# Minibinder design review: a CFI-box-CTERM domain-containing protein

The target is a CFI-box-CTERM domain-containing protein from Candidatus Faecousia sp.

Target sequence: MADMIRGVCPQCGKKLEIPAELEEFSCLYCGARMRTEALRAKPVETGTVEALLAQLPGCITRYPDLHLRIGKKDFFPTFAQYEQDNAPLLQELDACCAGYPGGAEALAGHAAAVMLDGLAAHMEKDPRWGKRTRDNVFFDTKVALAIFFTPLLRKLQLELAEPLRTQLQTQWLARWPKQLWRPGDYDTLAGGFKKFRFCFITTATCAAEGKPDDCAELTAFRAFRDGWLRQRPDGPERIAEYYAVAPSIVAGVEYCDDAPARYAEIRARWLGPCYAALQRGEMERCYDTYRDMVQTLQERYGVWEAEN

Starting binder: MTLIEFLRELARIFAGSDDFEFEARPLRIDRENNEITLELKVKDKNGNIHHIIVTIDSDGSVLSVRA

Predicted starting complex, target first:
Amino acid sequence: MADMIRGVCPQCGKKLEIPAELEEFSCLYCGARMRTEALRAKPVETGTVEALLAQLPGCITRYPDLHLRIGKKDFFPTFAQYEQDNAPLLQELDACCAGYPGGAEALAGHAAAVMLDGLAAHMEKDPRWGKRTRDNVFFDTKVALAIFFTPLLRKLQLELAEPLRTQLQTQWLARWPKQLWRPGDYDTLAGGFKKFRFCFITTATCAAEGKPDDCAELTAFRAFRDGWLRQRPDGPERIAEYYAVAPSIVAGVEYCDDAPARYAEIRARWLGPCYAALQRGEMERCYDTYRDMVQTLQERYGVWEAEN
Amino acid sequence: MTLIEFLRELARIFAGSDDFEFEARPLRIDRENNEITLELKVKDKNGNIHHIIVTIDSDGSVLSVRA
Repeated sequence: MADMIRGVCPQCGKKLEIPAELEEFSCLYCGARMRTEALRAKPVETGTVEALLAQLPGCITRYPDLHLRIGKKDFFPTFAQYEQDNAPLLQELDACCAGYPGGAEALAGHAAAVMLDGLAAHMEKDPRWGKRTRDNVFFDTKVALAIFFTPLLRKLQLELAEPLRTQLQTQWLARWPKQLWRPGDYDTLAGGFKKFRFCFITTATCAAEGKPDDCAELTAFRAFRDGWLRQRPDGPERIAEYYAVAPSIVAGVEYCDDAPARYAEIRARWLGPCYAALQRGEMERCYDTYRDMVQTLQERYGVWEAEN
Repeated sequence: MTLIEFLRELARIFAGSDDFEFEARPLRIDRENNEITLELKVKDKNGNIHHIIVTIDSDGSVLSVRA
């Protein structure tokens, strides 16, 4: 393979990769003429890389409560602050890939080892590092890794991102084979912390039938809810009650081995008649049928009593 | 994204692979605050069970996730 020299243009700051055989060249980005030897990056000093690596455990250990920040109120501002705090270190470490023996893969392996050594020491000092609560310490650490640190690596588009995400999981499982986790993805997680769609039961039933979210039936049920139902004296309370229980009903149906048949029953027994009633302008009949559905399904898939 | 899609993504993360099963069971409805607490049981590829507690509001937003 041809030898390449990597460096940073002294005029514009862009990264360049030039065949070592060229004596002179012009920067592709700004046109600056230079000798190839001006690009010869100094080998990254071992002490500099070690100083950066020593800071990596702090990306987790400085944040004792990230596991409390994975909800609608706190996730986005917490992730934004987490990125602001840690991106400079991660980007500086990533810049060391070009000069590191073995490149990004080798640096990622070393970074994961240093990070996990620091995490192991930190977890062992947690007051909850007792037999009954040790899994809670692992859980908190997994949240920080899976929901904050490893998503950030990818969000920053680092050369280190995929090797380090892989090495963290691999080396973690070698140490703690029963403490499973996977790196998360920011866009996927962010989607889940936004508001879920209304009409959970109706949406799930239509989705099971392959219907789009904007189909005529869902549109009609939303109009019924936001118009006629909301205007009833008891309407807002009934809507609130529905949204309080609908998620658990859908989760219960989805877990059944025969979930498609369960959705087919919901369609045939309740949602079909509801839609037919709506099409005939029979709003009270639709309401009574829908209410019967929610009550029946809540009894079938309902909340367990509080534990002692 | 739907609630069940989000719960499945949580299950995938804590199962450590795409080879898992999960069950979401309601534990509590707090009608005063319009909150629902679900227990997510995740069975990984080795048959081990992991427990995750998810609280959501009536708007369909996640309020908390904990062990």

All structures and binding effects described here are computed predictions, and none has been measured.

## The binder's helix and first two strands

Trial 1 makes the replacement E9N in the binder's helix, where Glu9 rests against the target's Thr188. When E9N is applied, the model suggests that contact with the target should weaken. Asn9 finds no stable partner, and a backbone hydrogen bond between binder Gly60 and target Phe196 also disappears. The shorter, neutral side chain may lack the reach or charge that suits this spot. The starting design remains the reference.

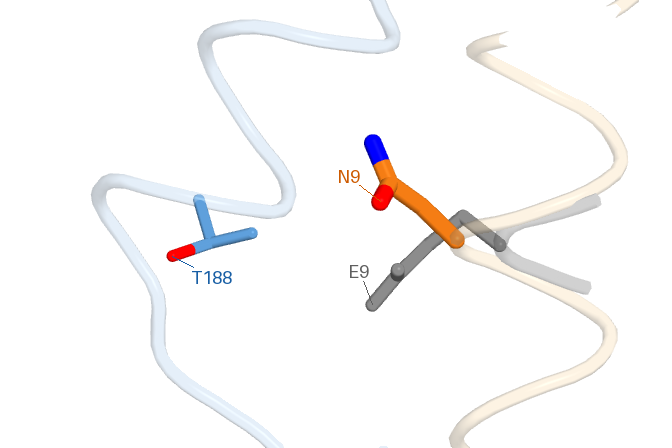
E9N beside target Thr188, with the old side chain in gray, the new one in orange and the target in blue. Dashes in these pictures mark polar contacts in a single prediction; the discussion ignores those that don't recur across predictions.

Trial 2 tests E21K on the first strand, where Glu21 only grazes the target's Tyr255. After E21K, the binder is predicted to bind much more tightly. Lys21 has no lasting contact, so direct interactions do not explain the gain. One possibility is that a positive charge is more comfortable than a negative one near the target's Glu305. This variant becomes the reference.

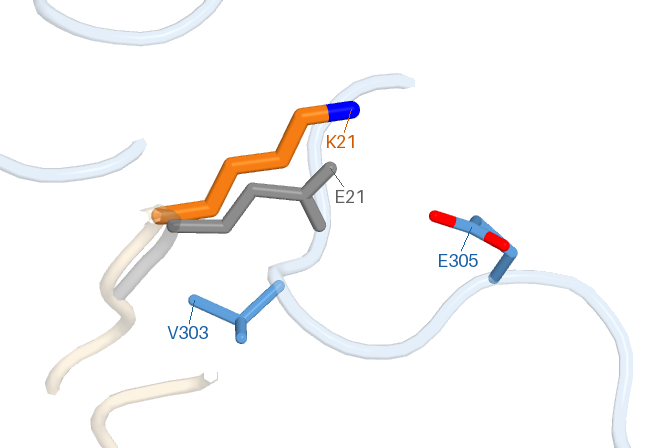
E21K with target Val303 and Glu305, the old binder overlaid on the new pose.

Trial 3 introduces K41R on the second strand, where Lys41 brushes the target's Trp304. The K41R variant's predicted affinity seems about the same as that of the reference. Arg41 holds no steady contact. Elsewhere, binder Asp59 gains a salt bridge to target Lys195, while binder Met1 and Gly60 lose backbone hydrogen bonds to target Arg197 and Phe196. Either basic residue appears to serve at this marginal position, and Lys41 stays.

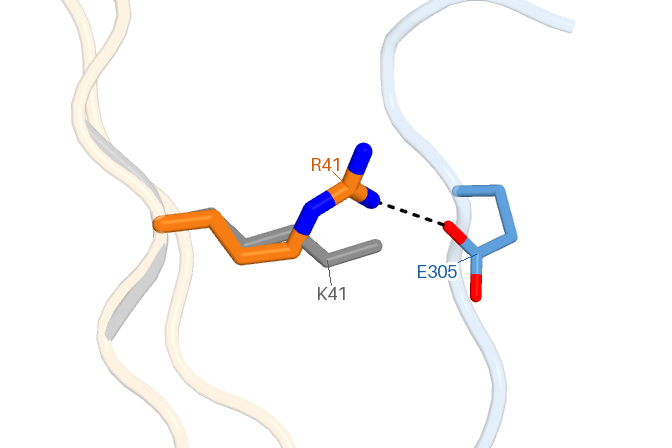
K41R with target Glu305, the old binder overlaid on the new pose.

## The helix face toward target residues 182 to 196

Trial 4 combines F6Q+G16A. In the helix, Phe6 lies against the target's Gly192 and Phe193, and in the following loop the backbone of Gly16 hydrogen-bonds to target Gln169. F6Q+G16A sharply weakens predicted affinity for the target. The model cannot place this variant with confidence, so its contacts are unknown. Glutamine puts a polar group where an aromatic ring sat, and alanine may restrict a loop shape that glycine allows. Either could be responsible, and neither is kept.

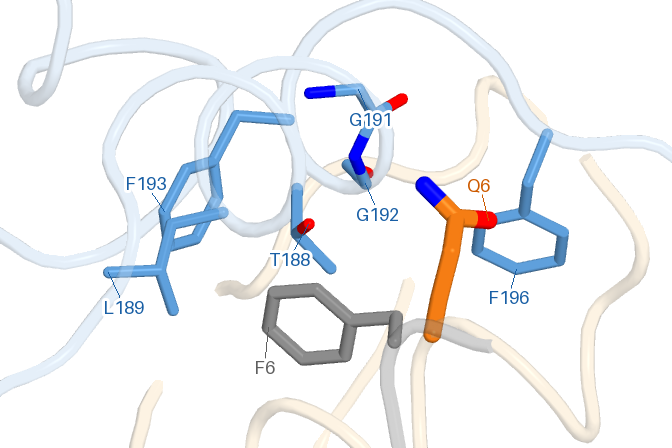
F6Q among target Leu189, Gly192, Phe193 and Phe196, the variant overlaid on the earlier design's pose.

Trial 5 pairs E9R+I56L. Glu9 again starts against the target's Thr188, while Ile56, on the third strand, lightly touches target Phe196 and Phe198. As a result of E9R+I56L, much of the predicted affinity is lost. Arg9 still reaches Thr188, and Leu56 skims target Phe196 and Pro247, but binder Met1 and Ile13 lose contact with target Thr188 and Gly184. Both replacements of Glu9 so far remove its negative charge, which may matter near the target's Arg182. Leu56 could also disturb the binder's own packing, so the cause is unresolved. The reference is unchanged.

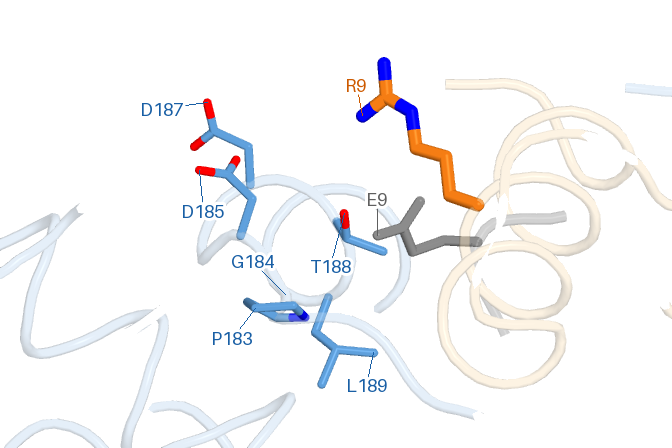
E9R beside target Pro183, Gly184, Asp185, Asp187, Thr188 and Leu189.

Trial 6 makes R12S in the helix, where Arg12 presses against the target's Arg182, bringing two positive charges together. The takeaway for R12S is that predicted binding improves. Ser12 hydrogen-bonds to Arg182, and binder Glu9 takes over from binder Asp18 as that arginine's salt-bridge partner. Binder Phe22 and Glu23 also gain contacts with target Trp304 and Glu305, while binder Ile13 leaves target Gly184. The likely benefit is that a small polar group both removes the repulsion and offers Arg182 a partner. R12S joins E21K in the reference.

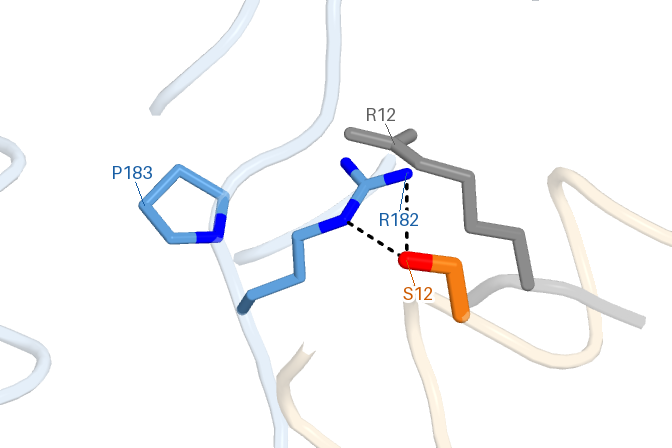
R12S next to target Arg182 and Pro183.

## Loops and strands facing target residues 237 to 305

Trial 7 tries S58A in a binder loop, where Ser58 sits against the target's Tyr243. When S58A is applied, predicted binding should persist essentially unchanged. Ala58 keeps the Tyr243 contact, suggesting that the hydroxyl adds little, and binder Phe22 slips off target Trp304 at no evident cost. The reference retains Ser58.

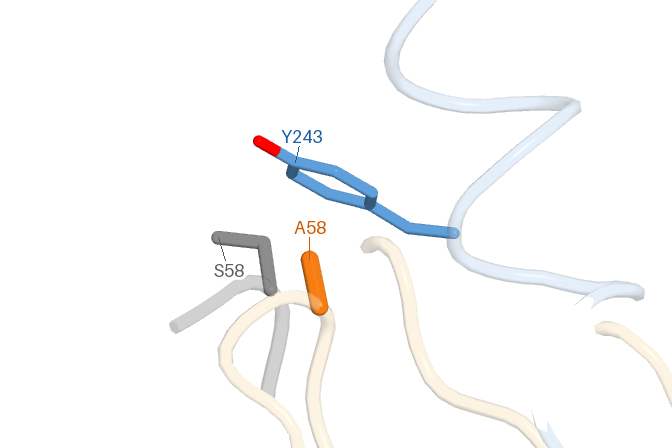
S58A against target Tyr243.

Trial 8 reverses a loop charge with R31E. Arg31 touches the target's Glu237 and forms a salt bridge with target Glu241. After R31E, the binder is expected to bind far more loosely. Glu31 has no stable contact, binder Ile4 loses target Ala251, and the first strand's contacts with target Trp304 and Glu305 rearrange. Trading a salt bridge for a negative charge beside two glutamates probably pushes this loop away. Arg31 stays.

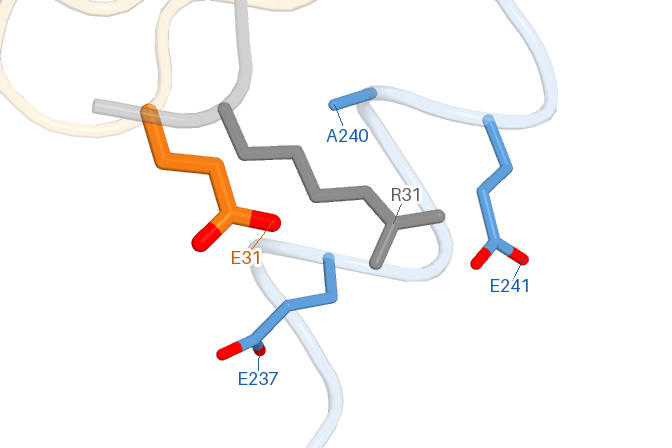
R31E near target Glu237, Ala240 and Glu241.

Trial 9 tests F22L on the first strand, where Phe22 lies against the target's Trp304. Compared with the reference, the F22L variant seems to have much the same predicted affinity. Leu22 only grazes target Tyr255, but binder Arg25 and Pro26 now meet Trp304, and binder Glu23 moves from target Glu305 to Tyr255. Binder Leu3 loses target Pro247. The neighboring residues may compensate for the missing ring. The replacement is not carried forward.

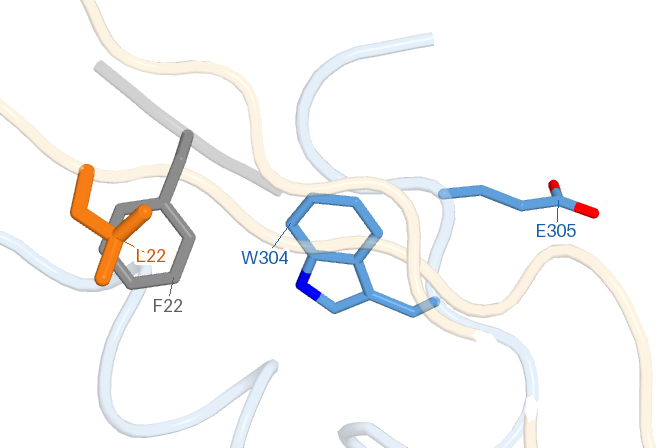
F22L beside target Trp304 and Glu305.

Trial 10 combines P26I+N34M. Pro26, on the first strand, makes only faint contact with the target's Ala244, and Asn34, on the second, has no steady partner. P26I+N34M improves predicted affinity for the target. Ile26 lies against target Gly302 and forms a backbone hydrogen bond with it. Met34 covers target Ala240, Tyr243 and Ala244, and binder Ile36 gains target Val245. Removing proline frees a backbone NH, which may help the strands pair, while methionine suits the largely nonpolar helix surface. Their separate contributions are unknown, and both enter the reference.

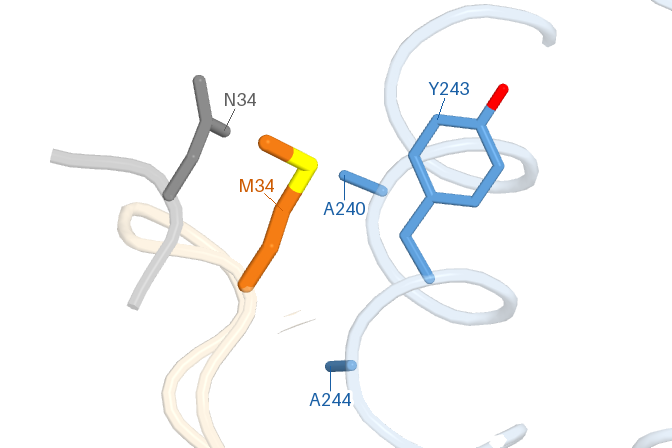
N34M with target Ala240, Tyr243 and Ala244.

## Contacts around target Phe139, Arg182, Lys72 and Phe193

Trial 11 makes A67R at the binder's C-terminus, where Ala67 touches the target's Phe139. As a result of A67R, predicted affinity is neither clearly gained nor lost. Arg67 keeps Phe139 and adds a salt bridge to target Asp135 and a hydrogen bond to target Asn136. Binder Met1 and Gly60 regain their backbone bonds to the target, while Met1 and Phe6 lose target Thr188 and Leu189. The new polar contacts may barely repay the cost of ordering a flexible terminal side chain. Ala67 stays.

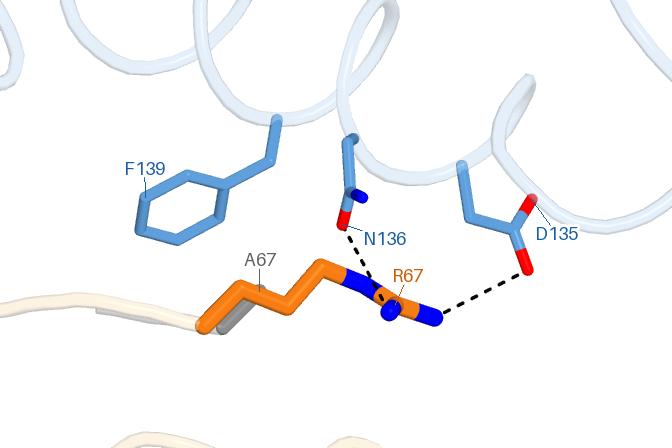
A67R with target Asp135, Asn136 and Phe139.

Trial 12 introduces S17Q in the loop after the helix, where Ser17 just reaches the target's Arg182. For S17Q, the takeaway is that predicted binding deteriorates severely. Gln17 has the same faint contact, binder Asp18 regains its salt bridge to Arg182, and binder Arg8 meets target Tyr255. These contacts do not account for the drop, although serine might support the loop's shape in a way glutamine cannot. The reference keeps Ser17.

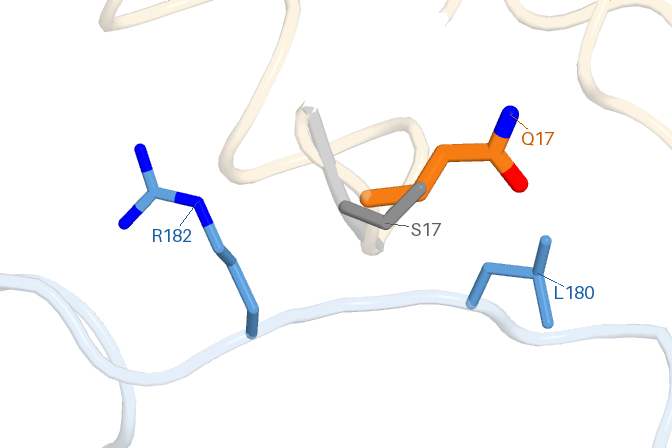
S17Q near target Leu180 and Arg182.

Trial 13 tries S61A in a binder loop, where Ser61 rests on the target's Lys72. With S61A applied, predicted binding should hold about steady. Ala61 makes the same contact, so this hydroxyl also appears dispensable. The reference is left as it is.

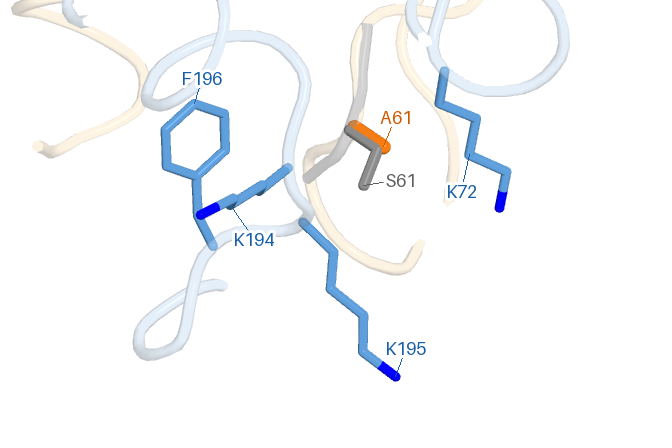
S61A among target Lys72, Lys194, Lys195 and Phe196.

Trial 14 pairs F6Y+D18P. Phe6 nestles among the target's Leu189, Gly192, Phe193 and Phe196, while Asp18, in the loop after the helix, grazes target Arg182. After F6Y+D18P, the binder is predicted to bind much more loosely. Tyr6 keeps three of those neighbors but loses Phe193, and Pro18 has no steady partner. Among other shifts, binder Gly16 loses its hydrogen bond to target Gln169 and binder Ser58 leaves target Tyr243. The added hydroxyl may fit poorly in a nonpolar site, or proline may distort the loop. The trial cannot separate these explanations, and neither replacement is kept.

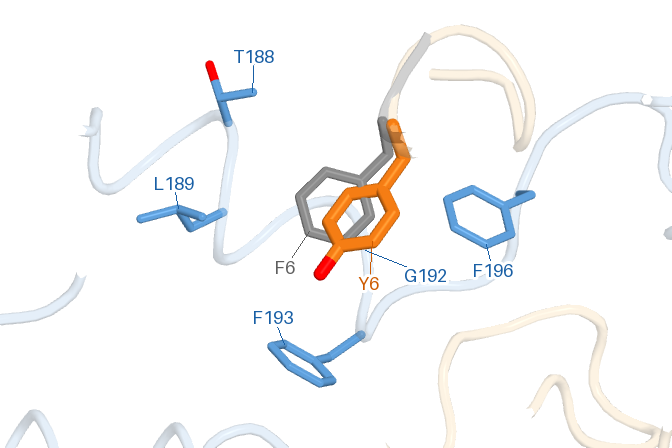
F6Y among target Thr188, Leu189, Gly192, Phe193 and Phe196.

## The resulting design and what the target favors

The best design comes from trial 10 and carries R12S+E21K+P26I+N34M. It is predicted to bind far better than the starting design, with a confidently modelled interface.

Final binder: MTLIEFLRELASIFAGSDDFKFEARILRIDRENMEITLELKVKDKNGNIHHIIVTIDSDGSVLSVRA

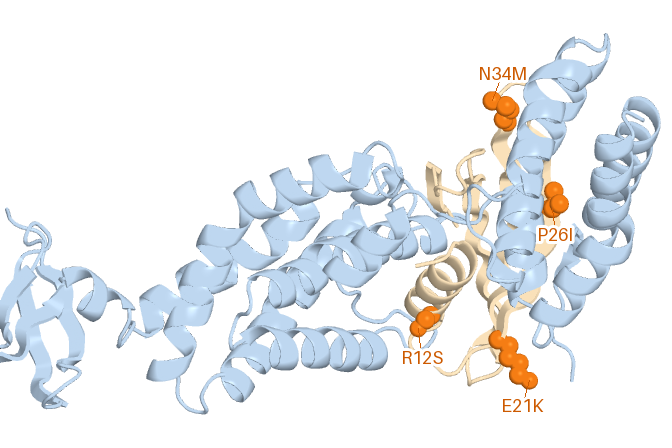
The final complex, with the target in pale blue, the binder in pale orange and the side chains that differ from the start as orange spheres.

The predictions favor a broad nonpolar interface. Binder Phe6 sits among target Leu189, Gly192, Phe193 and Phe196. Binder Leu3 and Ile4 cover target Pro247, Ala251 and Tyr255, and binder Phe14 meets target Phe139 and Val143. Of these binder residues only Phe6 is varied, always alongside a loop replacement, so keeping it is prudent but its importance is unproven. The predictions also favor Ile26 and Met34 as a pair, one pairing its backbone with target Gly302 and the other covering target Ala240, Tyr243 and Ala244.

Around that surface, the predictions favor complementary charge. Target Arg182 is best served by a small polar residue at binder position 12 and glutamate at position 9, while target Glu241 suits arginine at binder position 31. Lysine at binder position 21 brings the largest predicted gain, though without a direct contact to explain it.

The predictions argue against arginine at binder position 12, glutamate at 21 or 31, and asparagine at 9. The binder loop from Gly16 to Asp18 also calls for caution, since every variant that alters it fares much worse in the model, although only S17Q is tested alone. Binder positions 22, 41, 58, 61 and 67 tolerate the replacements tried, with no predicted benefit even where new contacts form.